Researcher: The target is a FadR family DNA-binding transcriptional regulator from Pseudomonadota.

Target sequence: MTNDISTDDGAVNPVLSPESGKRSAELAEILQDKIVHGGLAVGESLPSERDLMVQYSVSRATVREALRILGAKGLIEVRRGRRGGSYISAPSSEAISRSLDLFIQGHEVRFSDLLAVREAIEPVAAAQAALYRTKDDIKEISRLLHESNRAINDLQLFSALNLEWHLAIVRASHNPLFLSFMTSIGSMLYSATERDEFDLVTRTVVARSHRRIYEAIAAGDAEAARRRMMRHVTSYSEQLDLKIQEKTPDSHK

Starting minibinder: MTDARRELRAAAERLKRIYFSPDATDEQKRRAFRRYFGAGEPVPDDEVQEGLDELDRHVARRRRRR

Modelled complex:
Amino acid sequence: MTNDISTDDGAVNPVLSPESGKRSAELAEILQDKIVHGGLAVGESLPSERDLMVQYSVSRATVREALRILGAKGLIEVRRGRRGGSYISAPSSEAISRSLDLFIQGHEVRFSDLLAVREAIEPVAAAQAALYRTKDDIKEISRLLHESNRAINDLQLFSALNLEWHLAIVRASHNPLFLSFMTSIGSMLYSATERDEFDLVTRTVVARSHRRIYEAIAAGDAEAARRRMMRHVTSYSEQLDLKIQEKTPDSHK
Amino acid sequence: MTDARRELRAAAERLKRIYFSPDATDEQKRRAFRRYFGAGEPVPDDEVQEGLDELDRHVARRRRRR
Repeated sequence: MTNDISTDDGAVNPVLSPESGKRSAELAEILQDKIVHGGLAVGESLPSERDLMVQYSVSRATVREALRILGAKGLIEVRRGRRGGSYISAPSSEAISRSLDLFIQGHEVRFSDLLAVREAIEPVAAAQAALYRTKDDIKEISRLLHESNRAINDLQLFSALNLEWHLAIVRASHNPLFLSFMTSIGSMLYSATERDEFDLVTRTVVARSHRRIYEAIAAGDAEAARRRMMRHVTSYSEQLDLKIQEKTPDSHK
Repeated sequence: MTDARRELRAAAERLKRIYFSPDATDEQKRRAFRRYFGAGEPVPDDEVQEGLDELDRHVARRRRRR
């Protein structure tokens, strides 16, 4: 009981770092916890910036930065003008995808890391699509397959339809986390294919592989769907890796 | 680079070479297509032929549009 000399500061309560950036992040976490655990309802405003400064003993800059962090997470919407303020909102799948996009760009995520995520998710998503697809899901997957075949001689359109086909399967899994992750990384994965030319032979093989996967999903054969998707995404990864090596000036081994 | 990657690359390049060769036989095209499309998994002969027929149609369509 008498071991520590207690700081008798009475004025400072929050456990916040002295560094401005860490204080802002810690304040954002505190406010996030209050939003998530039901102290505040969607549509309500947070206390004013001045009130937050007083309550947490922080600068206005710290409060503003914490509010920007919450806004980027989709937990609040900042409004300007006479009715301005920070209003509580529900996180959206778009906000999650944007946050993941920023993480990927800011952390020098390698292309091989994106391929590994694809290999971990898409085979399982195909298996779940075989179990949980609706008639509308099957119509959409089939429509995109047919459109891809018609576009086989149009590299740009085929590449765009290839992305949409993969996302349609993930959507048919009815796992919103799979969809959020694949939507976020999909543009980066498939932008590389737009820069790298798919030749006609490769596009034909890809389209045939898509048909075999679709047939497994339509038949409700989860194991075949998983296996065929795994082989498909692994083969594509190896082909793309080979093209990258051929383009890069060889530093020689 | 693994043996599997080298084999996949070689299979892809072989299919492209064989398919566009004026001297390639149908059997050579089928074997080259199977090796690339199958990637080590068995593929029925009718699926191989369907794939080649589809490639023929795509190539023919591209030539007419040009």

Modeller: All structures and binding outcomes here are computed predictions, not measurements.

Researcher: Binder Leu15, in helix 1, rests against target Val201. Before I order Leu15Phe, does it hurt binding?

Modeller: No, it is predicted to help, so it stays. Phe15 also meets Val201, and its larger ring probably covers that hydrophobic side chain better.

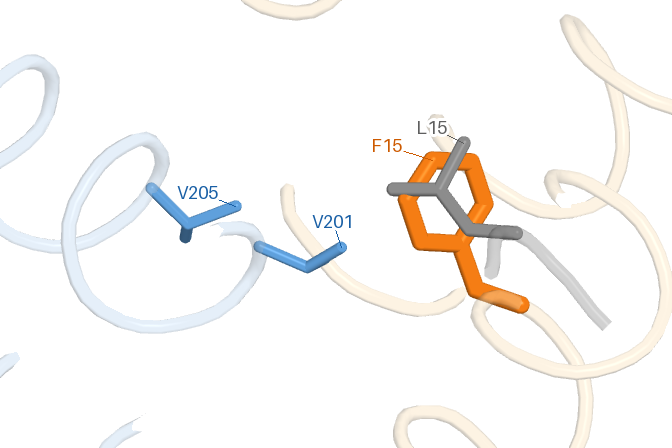
Leu15Phe near target Val201 and Val205, with the old side chain gray, the new one orange and target residues blue. Each close-up shows one of several predicted models, with close polar atoms joined by dashes; a bond that most other predictions lack is treated as absent in the text.

Researcher: Binder loop residue Ala39 touches target Arg231, while Glu54 in helix 3 touches Thr204 and salt-bridges Arg208. How does Ala39Tyr with Glu54Tyr compare with the best design so far?

Modeller: Binding is likely impaired, and both are dropped. No reliable pose emerges, so lost charge pairing and added bulk are only possible explanations.

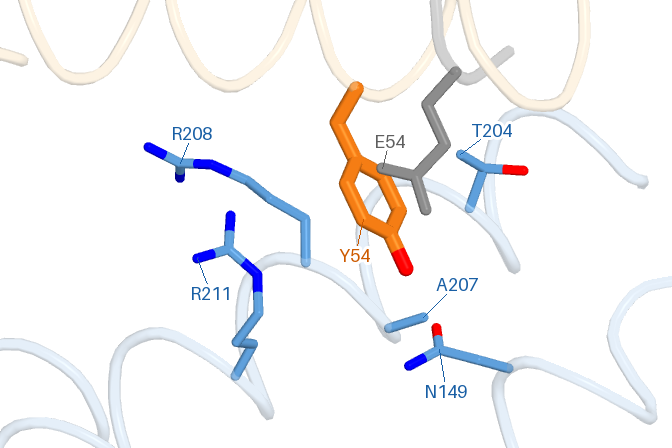
Glu54Tyr near target Thr204 and Arg208.

Researcher: Binder Lys16, in helix 1, salt-bridges target Asp199, touches Val201 and hydrogen-bonds Thr202. Phe37, in binder helix 2, lies against Arg208 and Arg212. Would you expect Lys16Arg with Phe37His to help?

Modeller: No, the pair should hinder engagement and is set aside. Arg16 keeps the lysine's contacts, while His37 retains only Arg208. Reduced packing may be responsible, though neither mutation is isolated.

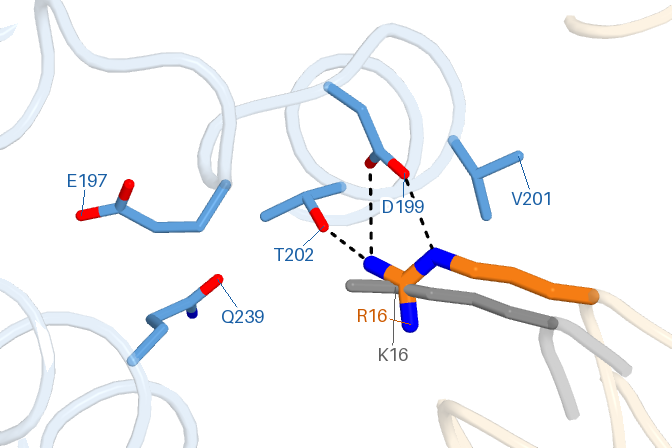
Lys16Arg near target Asp199, Val201 and Thr202.

Researcher: Binder Arg5, in helix 1, salt-bridges target Glu119 and touches Glu238, while Glu54 pairs with Arg208. Does Arg5Tyr with Glu54Arg hurt?

Modeller: Yes, predicted binding suffers greatly, and neither stays. The pose is too uncertain to assign contacts, but an arginine facing target Arg208 could be repelled.

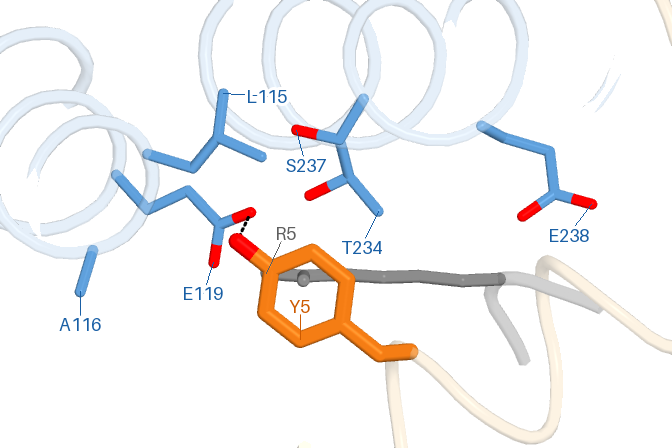
Arg5Tyr near target Glu119 and Glu238.

Researcher: Binder Leu8, in helix 1, touches target Thr234 and Ser235, and Phe37 still meets Arg208 and Arg212. What is the expected outcome of Leu8Phe with Phe37Leu?

Modeller: Likely improved, and both carry forward. Phe8 touches Ser235, Leu37 touches Arg208, and binder Phe33 gains contact with target Val205. The helices may settle more snugly, but I cannot credit either mutation alone.

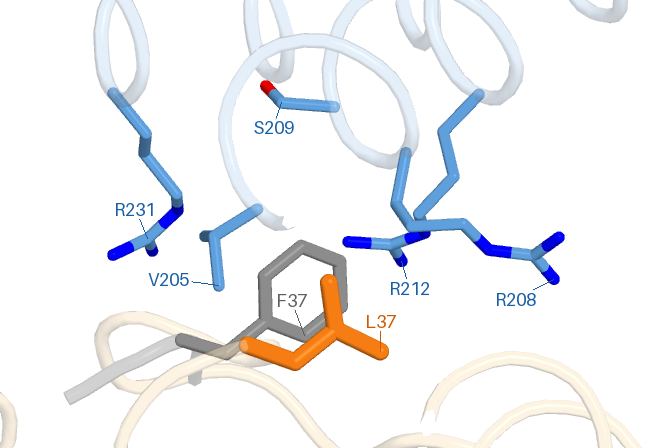
Phe37Leu near target Val205, Arg208 and Arg212.

Researcher: Would Glu54Lys alone help, replacing the binder glutamate that pairs with target Arg208?

Modeller: No, it should hinder engagement severely, so Glu54 stays. Lys54 only grazes target Asn149, and binder Glu47 and Glu50 lose their bridges to Arg212 and Arg208, respectively. Together with the tyrosine and arginine rounds, this suggests position 54 needs negative charge.

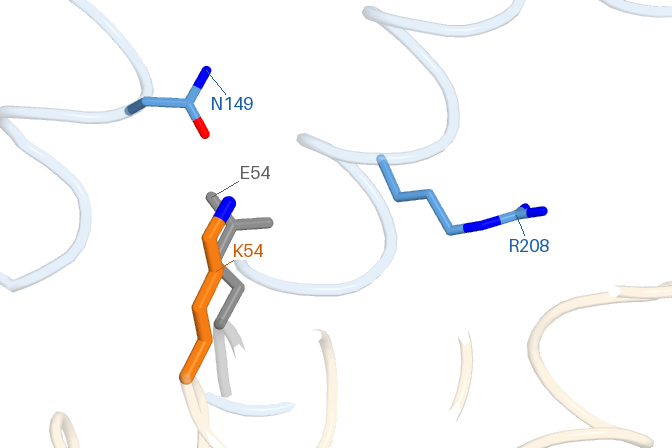
Glu54Lys near target Asn149 and Arg208.

Researcher: Before I order Arg5Tyr alone, does replacing that arginine beside target Glu119 and Glu238 hurt?

Modeller: No, it is predicted to be essentially neutral, and it is not adopted. Tyr5 loses the salt bridge, keeps Glu238 and hydrogen-bonds the backbone of target Gln239, perhaps an even trade. That points to Glu54Arg as the problem in the earlier pair.

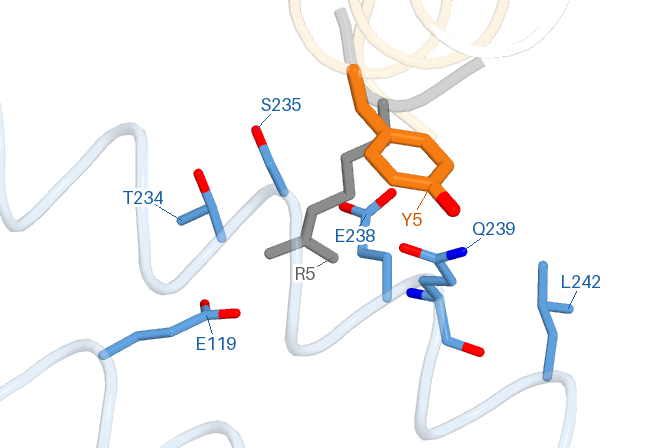
Arg5Tyr near target Glu119, Glu238 and Gln239.

Researcher: How does Arg5Gln, replacing the same arginine, compare with the best design so far?

Modeller: Binding is likely improved, and Gln5 is kept. It also gives up Glu119 and retains Glu238, but hydrogen-bonds the backbone of target Thr234. A smaller, neutral polar side chain may fit this spot better.

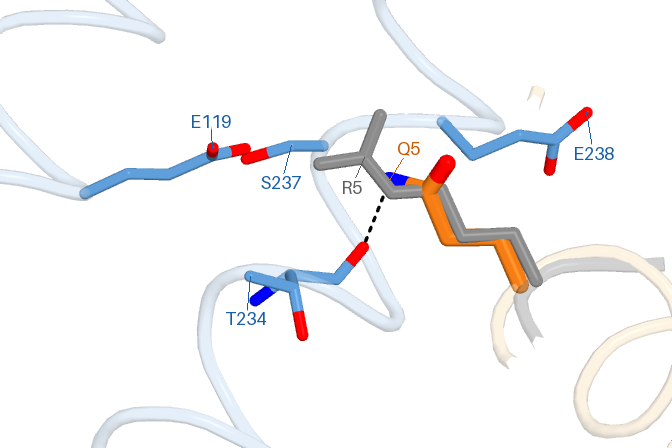
Arg5Gln near target Thr234 and Glu238.

Researcher: Binder Ala12, in helix 1, has no consistent target contact, and Ala39 just brushes target Arg231 and Ser235. Would Ala12Arg with Ala39Asn help?

Modeller: No, they should hinder engagement badly and are dropped. Arg12 hydrogen-bonds target Gln239 and Asn39 bonds Ser235, but binder Lys16 loses its bond to Thr202, and binder Glu41 its bridge to Arg231. The long arginine may disturb the surrounding fit.

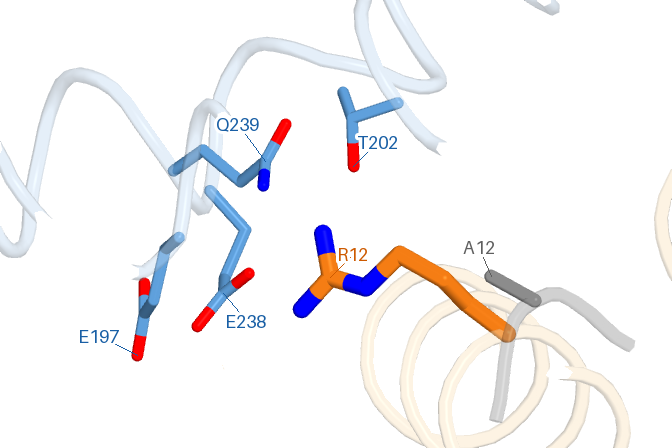
Ala12Arg near target Thr202 and Gln239.

Researcher: Binder Arg62, in helix 3, touches target Leu200 and sits near Arg203. Does Arg62Glu hurt when combined with Ala39Asn at that lightly engaged loop position?

Modeller: No, the pair is predicted to help, and both stay. Asn39 hydrogen-bonds target Ser235 and the Arg231 backbone. Glu62 keeps Leu200, bonds target Asn153 and probably relieves repulsion from Arg203. Their contributions cannot be separated, but Ala12Arg now looks the likelier culprit in the previous round.

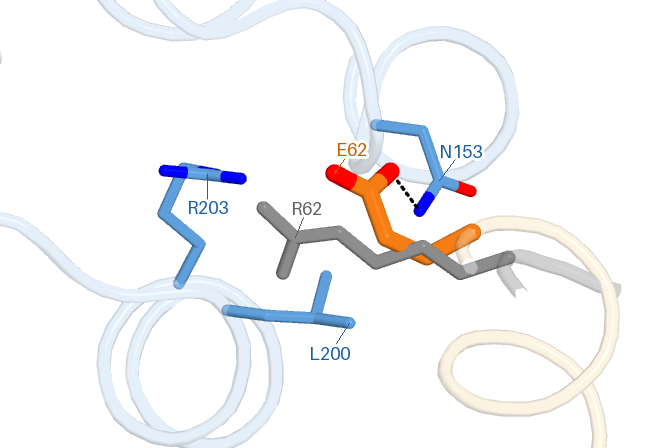
Arg62Glu near target Asn153, Leu200 and Arg203.

Researcher: Binder Tyr36, in helix 2, touches target Val205. Glu47, in binder helix 3, salt-bridges Arg212 but lies near Glu215. What is expected from Tyr36Trp with Glu47Ile?

Modeller: Binding is likely much impaired, so neither is kept. Without a dependable pose, I can only suggest crowding by tryptophan or loss of the salt bridge.

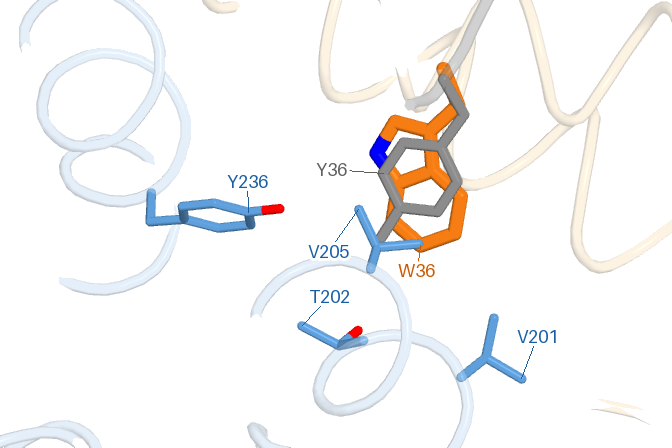
Tyr36Trp near target Val205 and Tyr236.

Researcher: Binder loop residue Glu41 bridges target Arg212, Arg227, Arg228 and Arg231. Leu55, in binder helix 3, rests on Val201 and Thr204. Would Glu41Asp with Leu55Gln help?

Modeller: No, engagement should fall sharply, and both are discarded. Asp41 reaches only Arg212 and Arg231, while Gln55 skims target Leu200 and Val201. Shorter reach and lost hydrophobic packing could each contribute.

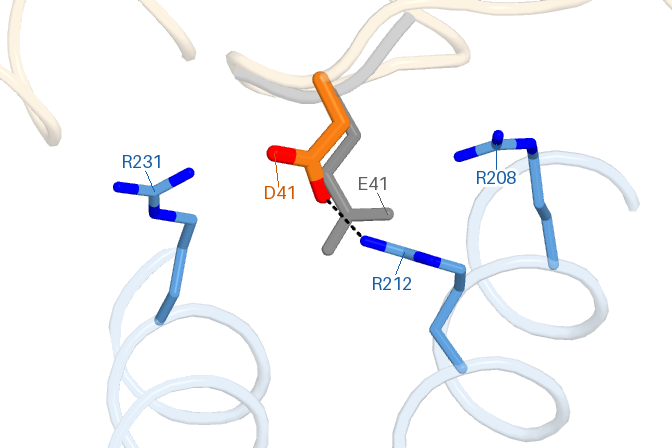
Glu41Asp near target Arg212 and Arg231, with the old binder laid onto the new pose.

Researcher: Binder His58, in helix 3, touches target Ile152, Leu200 and Thr204, with a backbone hydrogen bond to Asn153. Does His58Asn hurt?

Modeller: No, predicted binding is about the same, and His58 remains. Asn58 keeps those partners, with a hydrogen bond replacing the packing at Thr204, which may offset its smaller size.

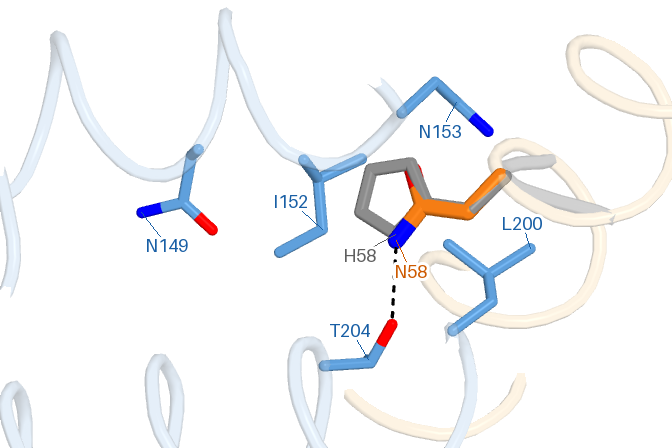
His58Asn near target Ile152, Asn153, Leu200 and Thr204.

Researcher: Binder Phe8 now lies against target Ser235 and Tyr236, and Glu41 faces the arginine cluster. Give me the expected outcome of Phe8Ile with Glu41Leu.

Modeller: Likely far worse than the best design so far, which stands. Ile8 keeps only Ser235, and Leu41 scarcely reaches target Arg231. Losing the salt bridges is a plausible cause, though losing the ring may also matter.

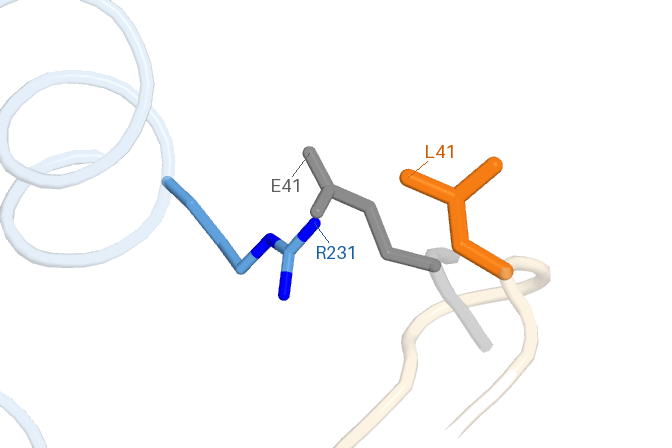
Glu41Leu near target Arg231, with the old binder laid onto the new pose.

Researcher: Binder Asn39 hydrogen-bonds target Ser235 and the Arg231 backbone. Would you expect Asn39Pro to help?

Modeller: No, it should hinder engagement greatly, so Asn39 stays. Pro39 makes no lasting target contact. Proline cannot donate hydrogen bonds and may also reshape the loop.

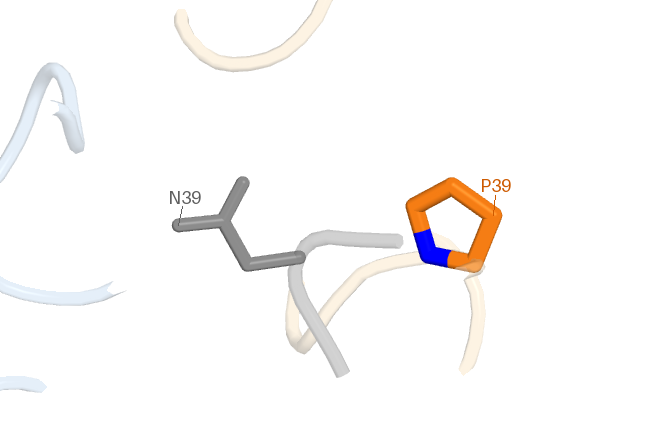
Asn39Pro, with the old binder laid onto the new pose and no target residue close enough to draw.

Researcher: Binder Lys16 still engages target Asp199, Val201 and Thr202, while Val59, in helix 3, grazes Leu200. Does Lys16Ile with Val59Met hurt?

Modeller: Yes, predicted binding suffers heavily, and neither is kept. Met59 settles against Leu200, but Ile16 loses the salt bridge and hydrogen bond. Those losses probably outweigh the added packing.

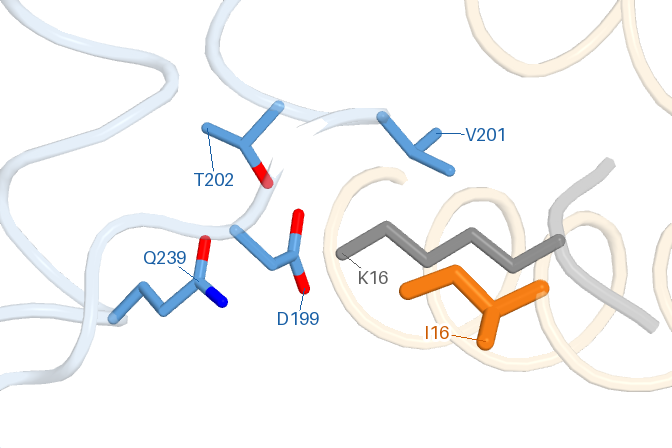
Lys16Ile near target Asp199, Val201 and Thr202.

Researcher: Which design ranks best overall?

Modeller: The one carrying Arg5Gln, Leu8Phe, Leu15Phe, Phe37Leu, Ala39Asn and Arg62Glu. Its modelled interface is confident, and its predicted binding is far better than the starting design's.

Final sequence: MTDAQREFRAAAERFKRIYFSPDATDEQKRRAFRRYLGNGEPVPDDEVQEGLDELDRHVARERRRR

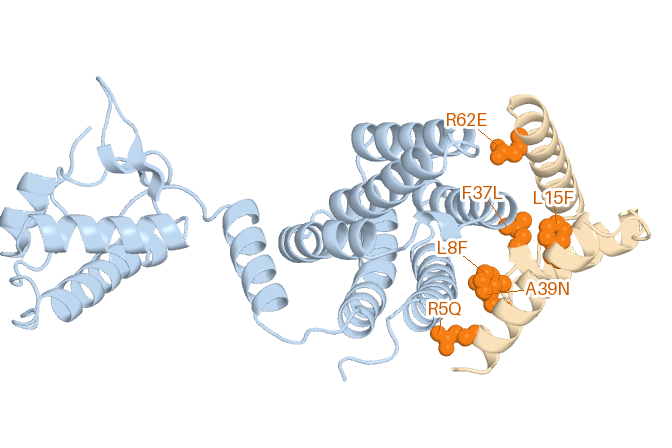
The final complex, with the target pale blue, the binder pale orange and side chains that differ from the start as orange spheres.

Researcher: What does this target want from a binder?

Modeller: The predictions favor acidic side chains facing the target's arginines: binder Glu41 at the cluster around Arg231, Glu47 at Arg212, and Glu50 and Glu54 at Arg208. Of these, only Glu54 is supported by a single mutation. Target Asp199 calls for the opposite charge, supplied by binder Lys16.

They also favor hydrophobic cover, with binder Phe15, Phe20 and Leu55 on target Val201, and binder Phe33 and Tyr36 on Val205. Binder Phe8 and Leu37 are favored as a pair. Neutral amides at binder positions 5 and 39 reach the target's backbone, position 58 accepts histidine or asparagine, and Glu62 is favored alongside Asn39.

They argue against positive charge at binder position 54 and proline at 39. Less certainly, because the mutations come in pairs, they disfavor arginine at 12, shortening or neutralizing Glu41, making Leu55 polar, and removing the charge at 16 or 47.